The target is a TonB family protein from Oxalobacteraceae.

Target sequence: MFRHSSARKAALGFALACAMAGCAPLSGAQHDAGGVTQKALLDFNSCAKPMYPESDLRERHQGTVALDFKVGQDGKVTASKVQHSSGFAGLDEAARVALEKCSFKPALKDGQPVEAWTVVQYVWTLG

Starting nanobody, numbered sequentially along the chain: EVQLVESGGGLVQPGGSLRLSCAASGRTSNVNAGGWYRQAPGKGRELVAGIRVSSGATGYADSVKGRFTISRDNAKNTLYLQMNSLRPEDTAVYYCAFEKVTLISGTYIFRMYWGQGTLVTVSS

Backbone model:
Amino acid sequence: MFRHSSARKAALGFALACAMAGCAPLSGAQHDAGGVTQKALLDFNSCAKPMYPESDLRERHQGTVALDFKVGQDGKVTASKVQHSSGFAGLDEAARVALEKCSFKPALKDGQPVEAWTVVQYVWTLG
Amino acid sequence: EVQLVESGGGLVQPGGSLRLSCAASGRTSNVNAGGWYRQAPGKGRELVAGIRVSSGATGYADSVKGRFTISRDNAKNTLYLQMNSLRPEDTAVYYCAFEKVTLISGTYIFRMYWGQGTLVTVSS
């Protein structure tokens, strides 16, 4: 008659759902999820063309860089970072600097422009 | 897959002219920019001229401004480089390039396609 297993029932074990909440490093969490009804749309005409850096061209460096762009409510890129390197810092930087000049139609949340991150990849190849 | 074939290279005297052509075949949709590059013996490959497909905006390397003109035939997916007042320093293998931008699973992907090159020799 003494024991209320309420300690077990306190579902302390399922406070481990907090562990799932603590898994913020899992992919997708930094994203454009939730509430955004339209992702930012690239205006291809607005982008500067990356120039092959002379030293990387001479050494025939190639690779794909993935870039994260933070697109503001006015459709301009307000922050940029390298998500996944091409393997060569020069190629990464040349793509980042040129493509951050792209304009977008901004992302929409409930019909309103919002700031959102988007991913752009650039494939550096010499053929 | 896109394939690019350059033509129009050759031997020409200083002060002469050549017109290079770059014909694209295969899946040529979503091309957003074209360009000409050159690689002289013992040097890296440099951008000579570029053109944006939809706006027609052009840009040139300083060494060729006023002498070279890039243009595009929209109907044929063909890129041209008109080279006038040629100099020995213009001797190089010339490559055309097309840039495609595609959207795959919410990610924009920029990719370059290159031709095999055409030799231009400027010599008396």

All structures and binding effects here are computed rather than measured, so they may be mistaken.

## Trial 1: Ile109Val

The mutation Ile109Val, in the binder's CDR3, seems not to matter for predicted binding. Valine rests against target Gln121 just as isoleucine does, so the extra carbon appears dispensable. The starting design remains the current lead.

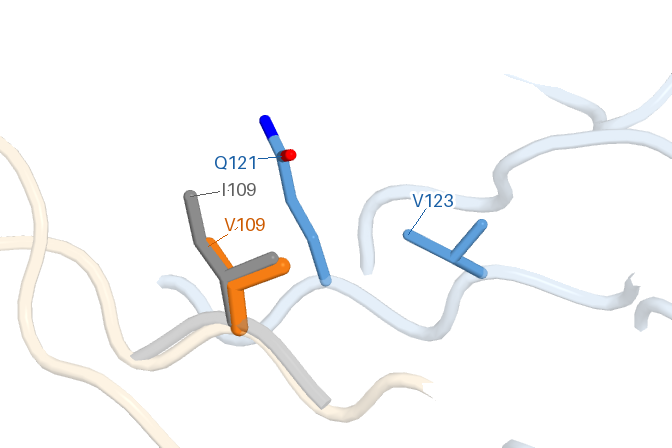
Ile109Val near target Gln121 and Val123, with the old side chain gray, the new one orange and target residues blue. Here and below, any dashes link polar atoms that lie close in one sampled model; a bond that most other predictions lack is treated as absent in the text.

## Trial 2: Tyr108Phe

The CDR3 variant Tyr108Phe and the current lead are predicted to bind about equally. Tyrosine hydrogen-bonds to the backbone of target Leu42 and lies against Leu42, Phe44 and Val120. Phenylalanine loses that bond and a backbone bond to Val119, and trades Val120 for Leu41. The ring alone seems sufficient, but the mutation is not kept.

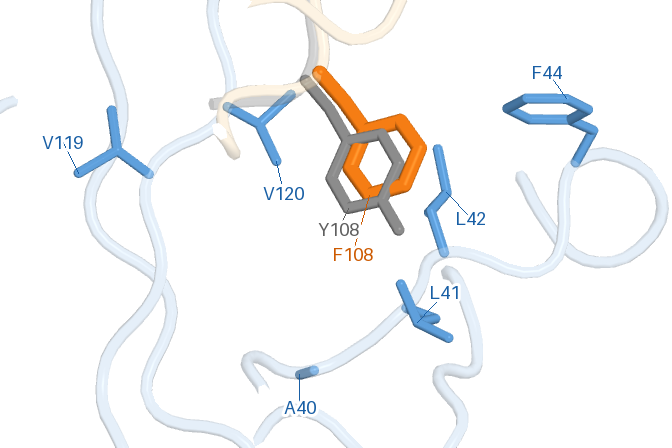
Tyr108Phe with target Leu41, Leu42, Phe44 and Val120.

## Trial 3: Thr107Gln

With the current lead as the baseline, Thr107Gln in CDR3 leaves predicted affinity about level. Threonine touches target Val119 and Gln121; glutamine keeps the first contact and hydrogen-bonds to Gln121. The new bond may only repay the cost of displacing water, and threonine stays.

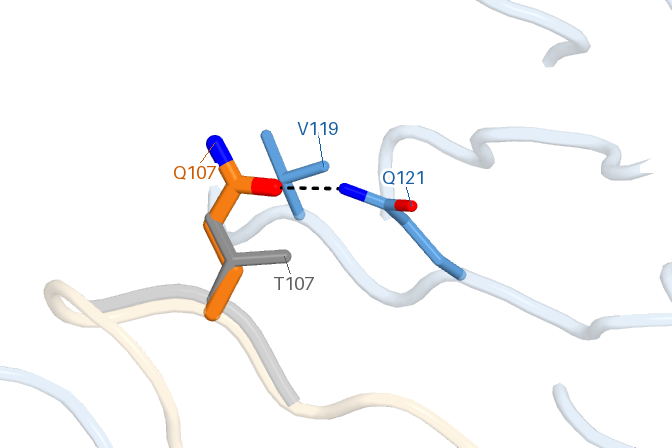
Thr107Gln beside target Val119 and Gln121.

## Trial 4: Tyr108His and Phe110Leu

For Tyr108His with Phe110Leu, both in CDR3, the computed verdict is an impaired binder. Histidine preserves tyrosine's hydrogen bonds but exchanges target Phe44 for Leu41. Binder Phe110 nestles among target Leu42, Cys47, Leu99, Val120 and Tyr122, of which leucine reaches only Leu99 and Tyr122. Poorer filling of this hydrophobic pocket is a plausible cause, though either mutation could contribute. Both are dropped.

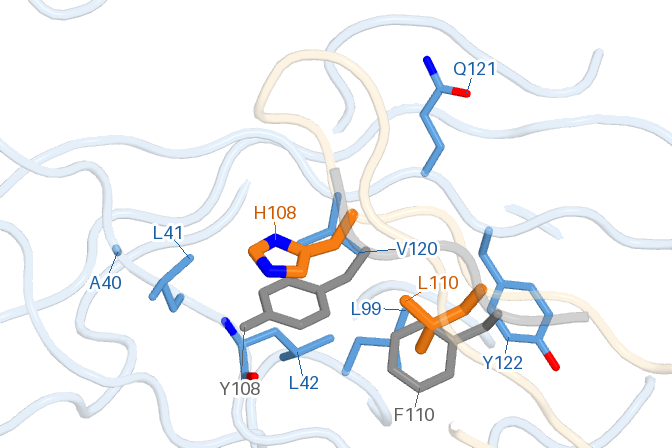
Tyr108His and Phe110Leu among target Leu42, Leu99, Val120 and Tyr122.

## Trial 5: Arg52Glu and Ile109Phe

With Arg52Glu and Ile109Phe, the binder is expected to grip the target far worse. In the current lead, Arg52 of CDR2 hydrogen-bonds to the backbone of target Asn45 and Cys47, while Ile109 meets Gln121. Glutamate cannot donate such bonds, and phenylalanine adds bulk. However, the variant cannot be placed reliably on the target, so the cause is uncertain. Neither mutation is kept.

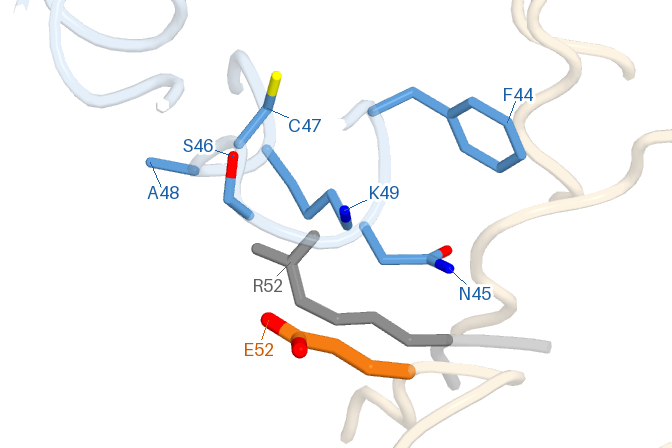
Arg52Glu with target Asn45, Cys47 and Lys49.

## Trial 6: Ile109Phe and Arg111Lys

Pairing Ile109Phe with Arg111Lys in CDR3 seems to hurt predicted binding. Position 109 still touches target Gln121 and position 111 still touches Val123, so the contacts do not explain the loss. The current lead stands.

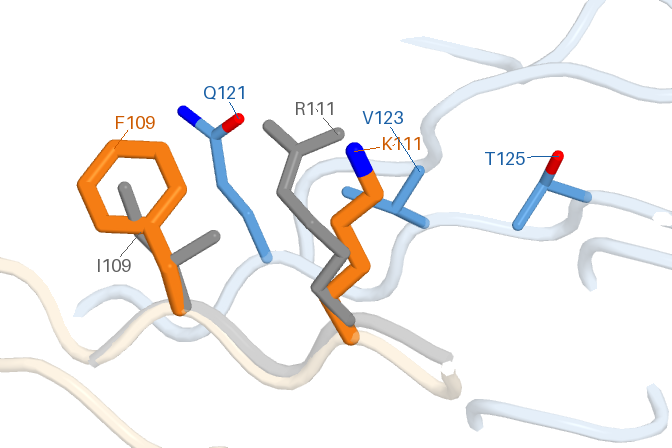
Ile109Phe and Arg111Lys along target Gln121, Val123 and Thr125.

## Trial 7: Ala33Phe and Phe110Tyr

The variant carrying Ala33Phe and Phe110Tyr is predicted to bind tighter than the current lead. Ala33 in CDR1 has no lasting contact with the target, whereas phenylalanine reaches target Lys49, whose long, positively charged side chain suits an aromatic neighbor. Binder Tyr110 keeps the backbone bonds to target Gln121 and Val123 and most pocket contacts, but loses Cys47. This trial cannot apportion the gain, and both mutations enter the current lead.

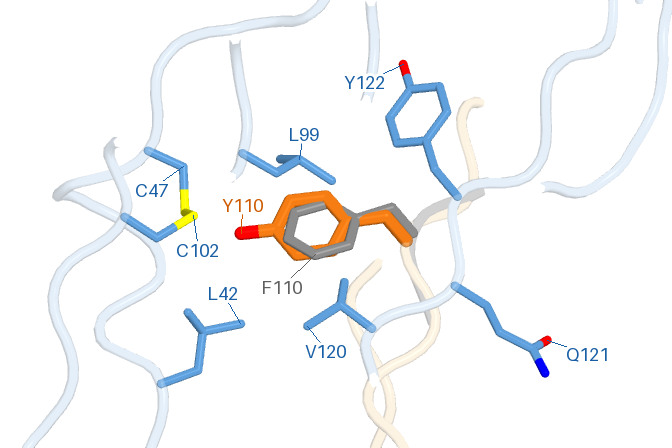
Phe110Tyr among target Leu42, Cys47, Leu99 and Tyr122.

## Trial 8: Arg52Phe

Relative to the current lead, Arg52Phe raises predicted affinity. Arginine bonds to the target backbone but holds a positive charge near target Lys49. Phenylalanine gives up those bonds and lies against Asn45 and Lys49, while binder Leu47 and Glu99 also gain contact with that lysine. Relief of repulsion and closer packing probably outweigh the lost bonds. The mutation is carried forward.

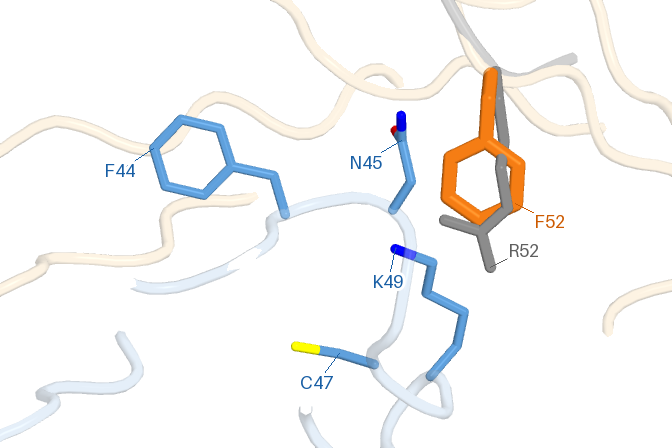
Arg52Phe beside target Asn45, Cys47 and Lys49.

## Trial 9: Thr107Phe and Tyr110Thr

The predicted verdict on Thr107Phe with Tyr110Thr is a greatly impaired binder. No dependable model of the complex emerges. Threonine is probably too small to replace a ring among target Leu42, Leu99, Val120 and Tyr122, but a bulky residue beside Val119 and Gln121 may also interfere. The pair is discarded.

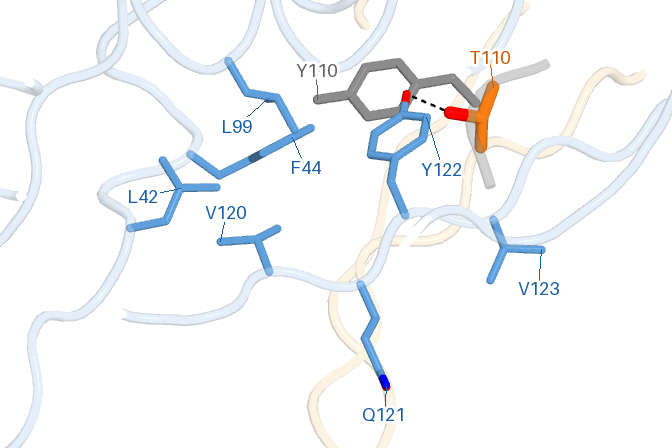
Tyr110Thr with target Leu42, Leu99, Val120 and Tyr122.

## Trial 10: Arg111Ser

With Arg111Ser, the modelled binder grips the target worse. Serine still touches target Val123, but the binder's framework Trp114 loses contact with Gly127. The long arginine may cover the valine better or help position nearby residues, and it is retained.

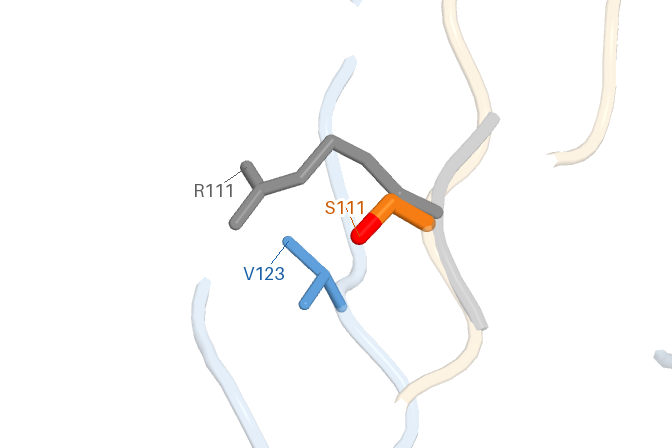
Arg111Ser next to target Val123.

## Trial 11: Asn32Ser and Phe52Met

Together, Asn32Ser and Phe52Met seem to make little difference to predicted binding. Asn32 in CDR1 only grazes target Phe44, Asn45 and Lys49, whereas serine settles against Phe44. Methionine keeps the Lys49 contact but loses Asn45.

The binder also shifts. Among other changes, its Glu99 gains a hydrogen bond to target Tyr122, its Tyr108 leaves target Phe44, and its Arg45 nears the like-charged target Arg60. Gains and losses may cancel, and the current lead is unchanged.

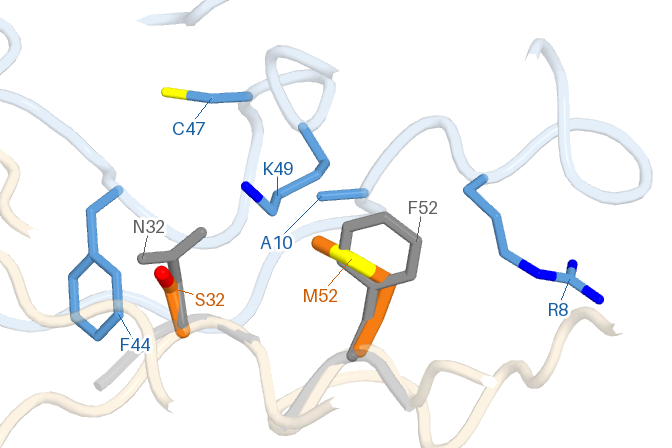
Asn32Ser and Phe52Met near target Phe44, Cys47 and Lys49, with the old binder laid onto the new pose.

## Trial 12: Glu99Lys

Against the current lead, the Glu99Lys variant is predicted to bind far more weakly. Binder Glu99, in CDR3, forms a salt bridge with target Lys49. Reversing the charge likely turns attraction into repulsion, although the variant's position is too uncertain to show this. Glutamate stays.

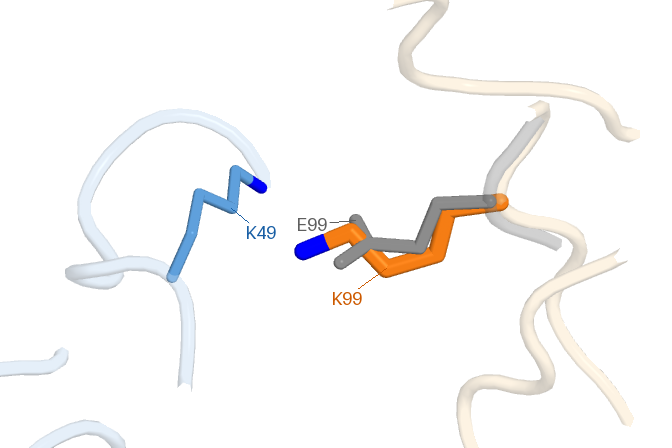
Glu99Lys and target Lys49, with the variant laid onto the earlier design's pose.

## Trial 13: Tyr108Ala

Tyr108Ala lowers computed affinity far below that of the current lead. The variant has no trustworthy placement, but a methyl group presumably cannot span target Leu42, Phe44 and Val120 as tyrosine does. Since phenylalanine is tolerated in trial 2, the missing ring probably matters more than the missing hydroxyl. The mutation is rejected.

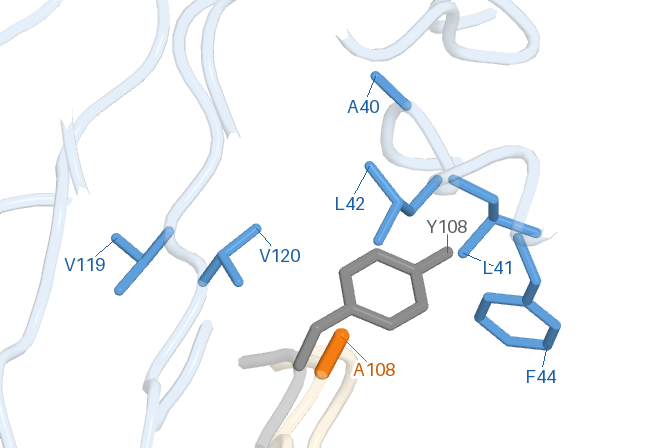
Tyr108Ala with target Leu42, Phe44 and Val120.

## Trial 14: Asn32Tyr

For Asn32Tyr, the prediction is a roughly equivalent binder. Tyrosine makes fuller contact with target Phe44 than asparagine does, and binder Asn30 joins it there. Meanwhile, target Asn45 loses its contact with binder Phe52 and its hydrogen bond to Ser54. Contacts appear to be redistributed without net benefit, so Asn32 remains.

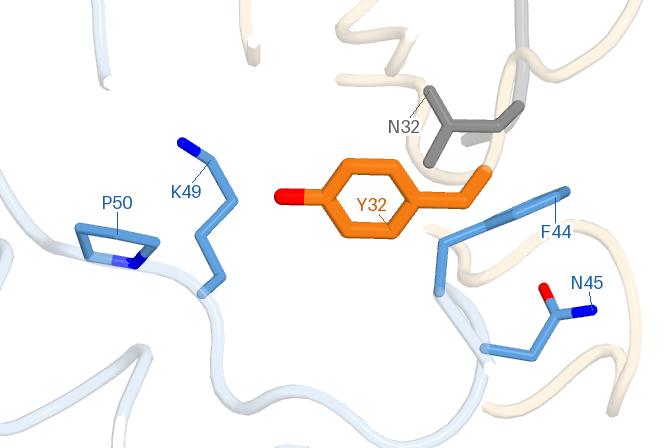
Asn32Tyr near target Phe44, Asn45 and Lys49.

## Trial 15: Tyr108Leu

With Tyr108Leu, the binder's predicted grip is far worse. Its bound arrangement is unresolved, but the result suggests that hydrophobicity alone is insufficient: branched leucine may not fit against target Leu42 and Phe44 as a flat ring does. Tyrosine is kept.

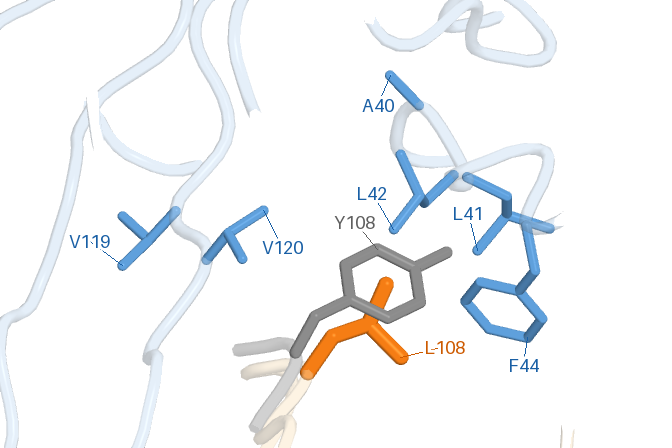
Tyr108Leu with target Leu42, Phe44 and Val120.

## Trial 16: Tyr110Phe

The reversion Tyr110Phe seems to help predicted binding. Phenylalanine regains target Cys47 while keeping the other pocket contacts and the backbone bonds. Nearby, binder Thr107 replaces Tyr108 against target Val120. The pocket probably disfavors a polar hydroxyl, which suggests that Ala33Phe supplies the gain in trial 7, although position 52 has since changed. The mutation is kept.

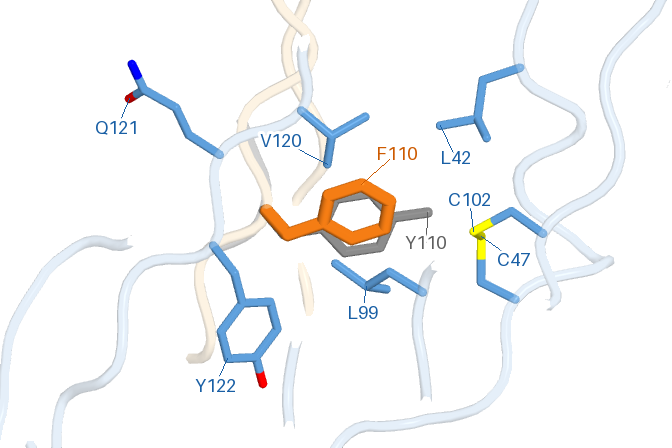
Tyr110Phe among target Leu42, Cys47, Leu99 and Tyr122.

## What the target wants

The best design overall carries Ala33Phe and Arg52Phe and is predicted to bind far better than the starting nanobody.

Final sequence: EVQLVESGGGLVQPGGSLRLSCAASGRTSNVNFGGWYRQAPGKGRELVAGIFVSSGATGYADSVKGRFTISRDNAKNTLYLQMNSLRPEDTAVYYCAFEKVTLISGTYIFRMYWGQGTLVTVSS

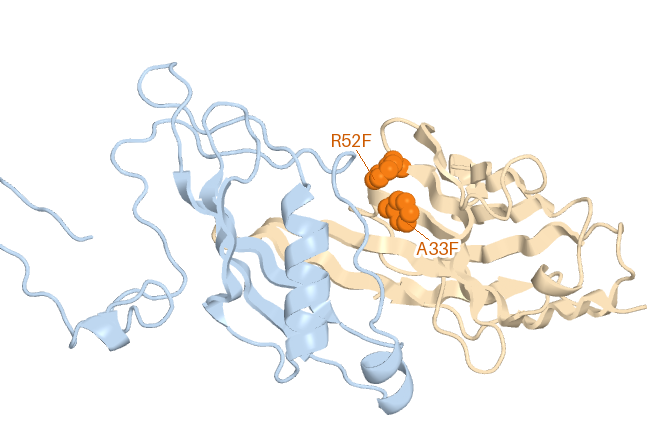
The final complex, with the target pale blue, the binder pale orange and the side chains from Ala33Phe and Arg52Phe as orange spheres.

The predictions favor a CDR3 that pairs backbone to backbone with the target strand from Val119 to Val123 and presents two aromatic rings. Binder position 108 suits tyrosine or phenylalanine against target Leu42 and Phe44. Position 110 does best with phenylalanine in the pocket lined by target Leu42, Cys47, Leu99, Val120 and Tyr122.

Around target Lys49, they favor a negative charge at binder position 99 and sizable nonpolar side chains at 33 and 52, with phenylalanine serving at both. They disfavor positive charge near that lysine, alanine or leucine at binder position 108, and serine in place of Arg111. Smaller residues at 110 and phenylalanine at 109 are also suspect, though they appear only in paired mutations. Added contacts from binder Tyr32 or Gln107 bring no predicted advantage.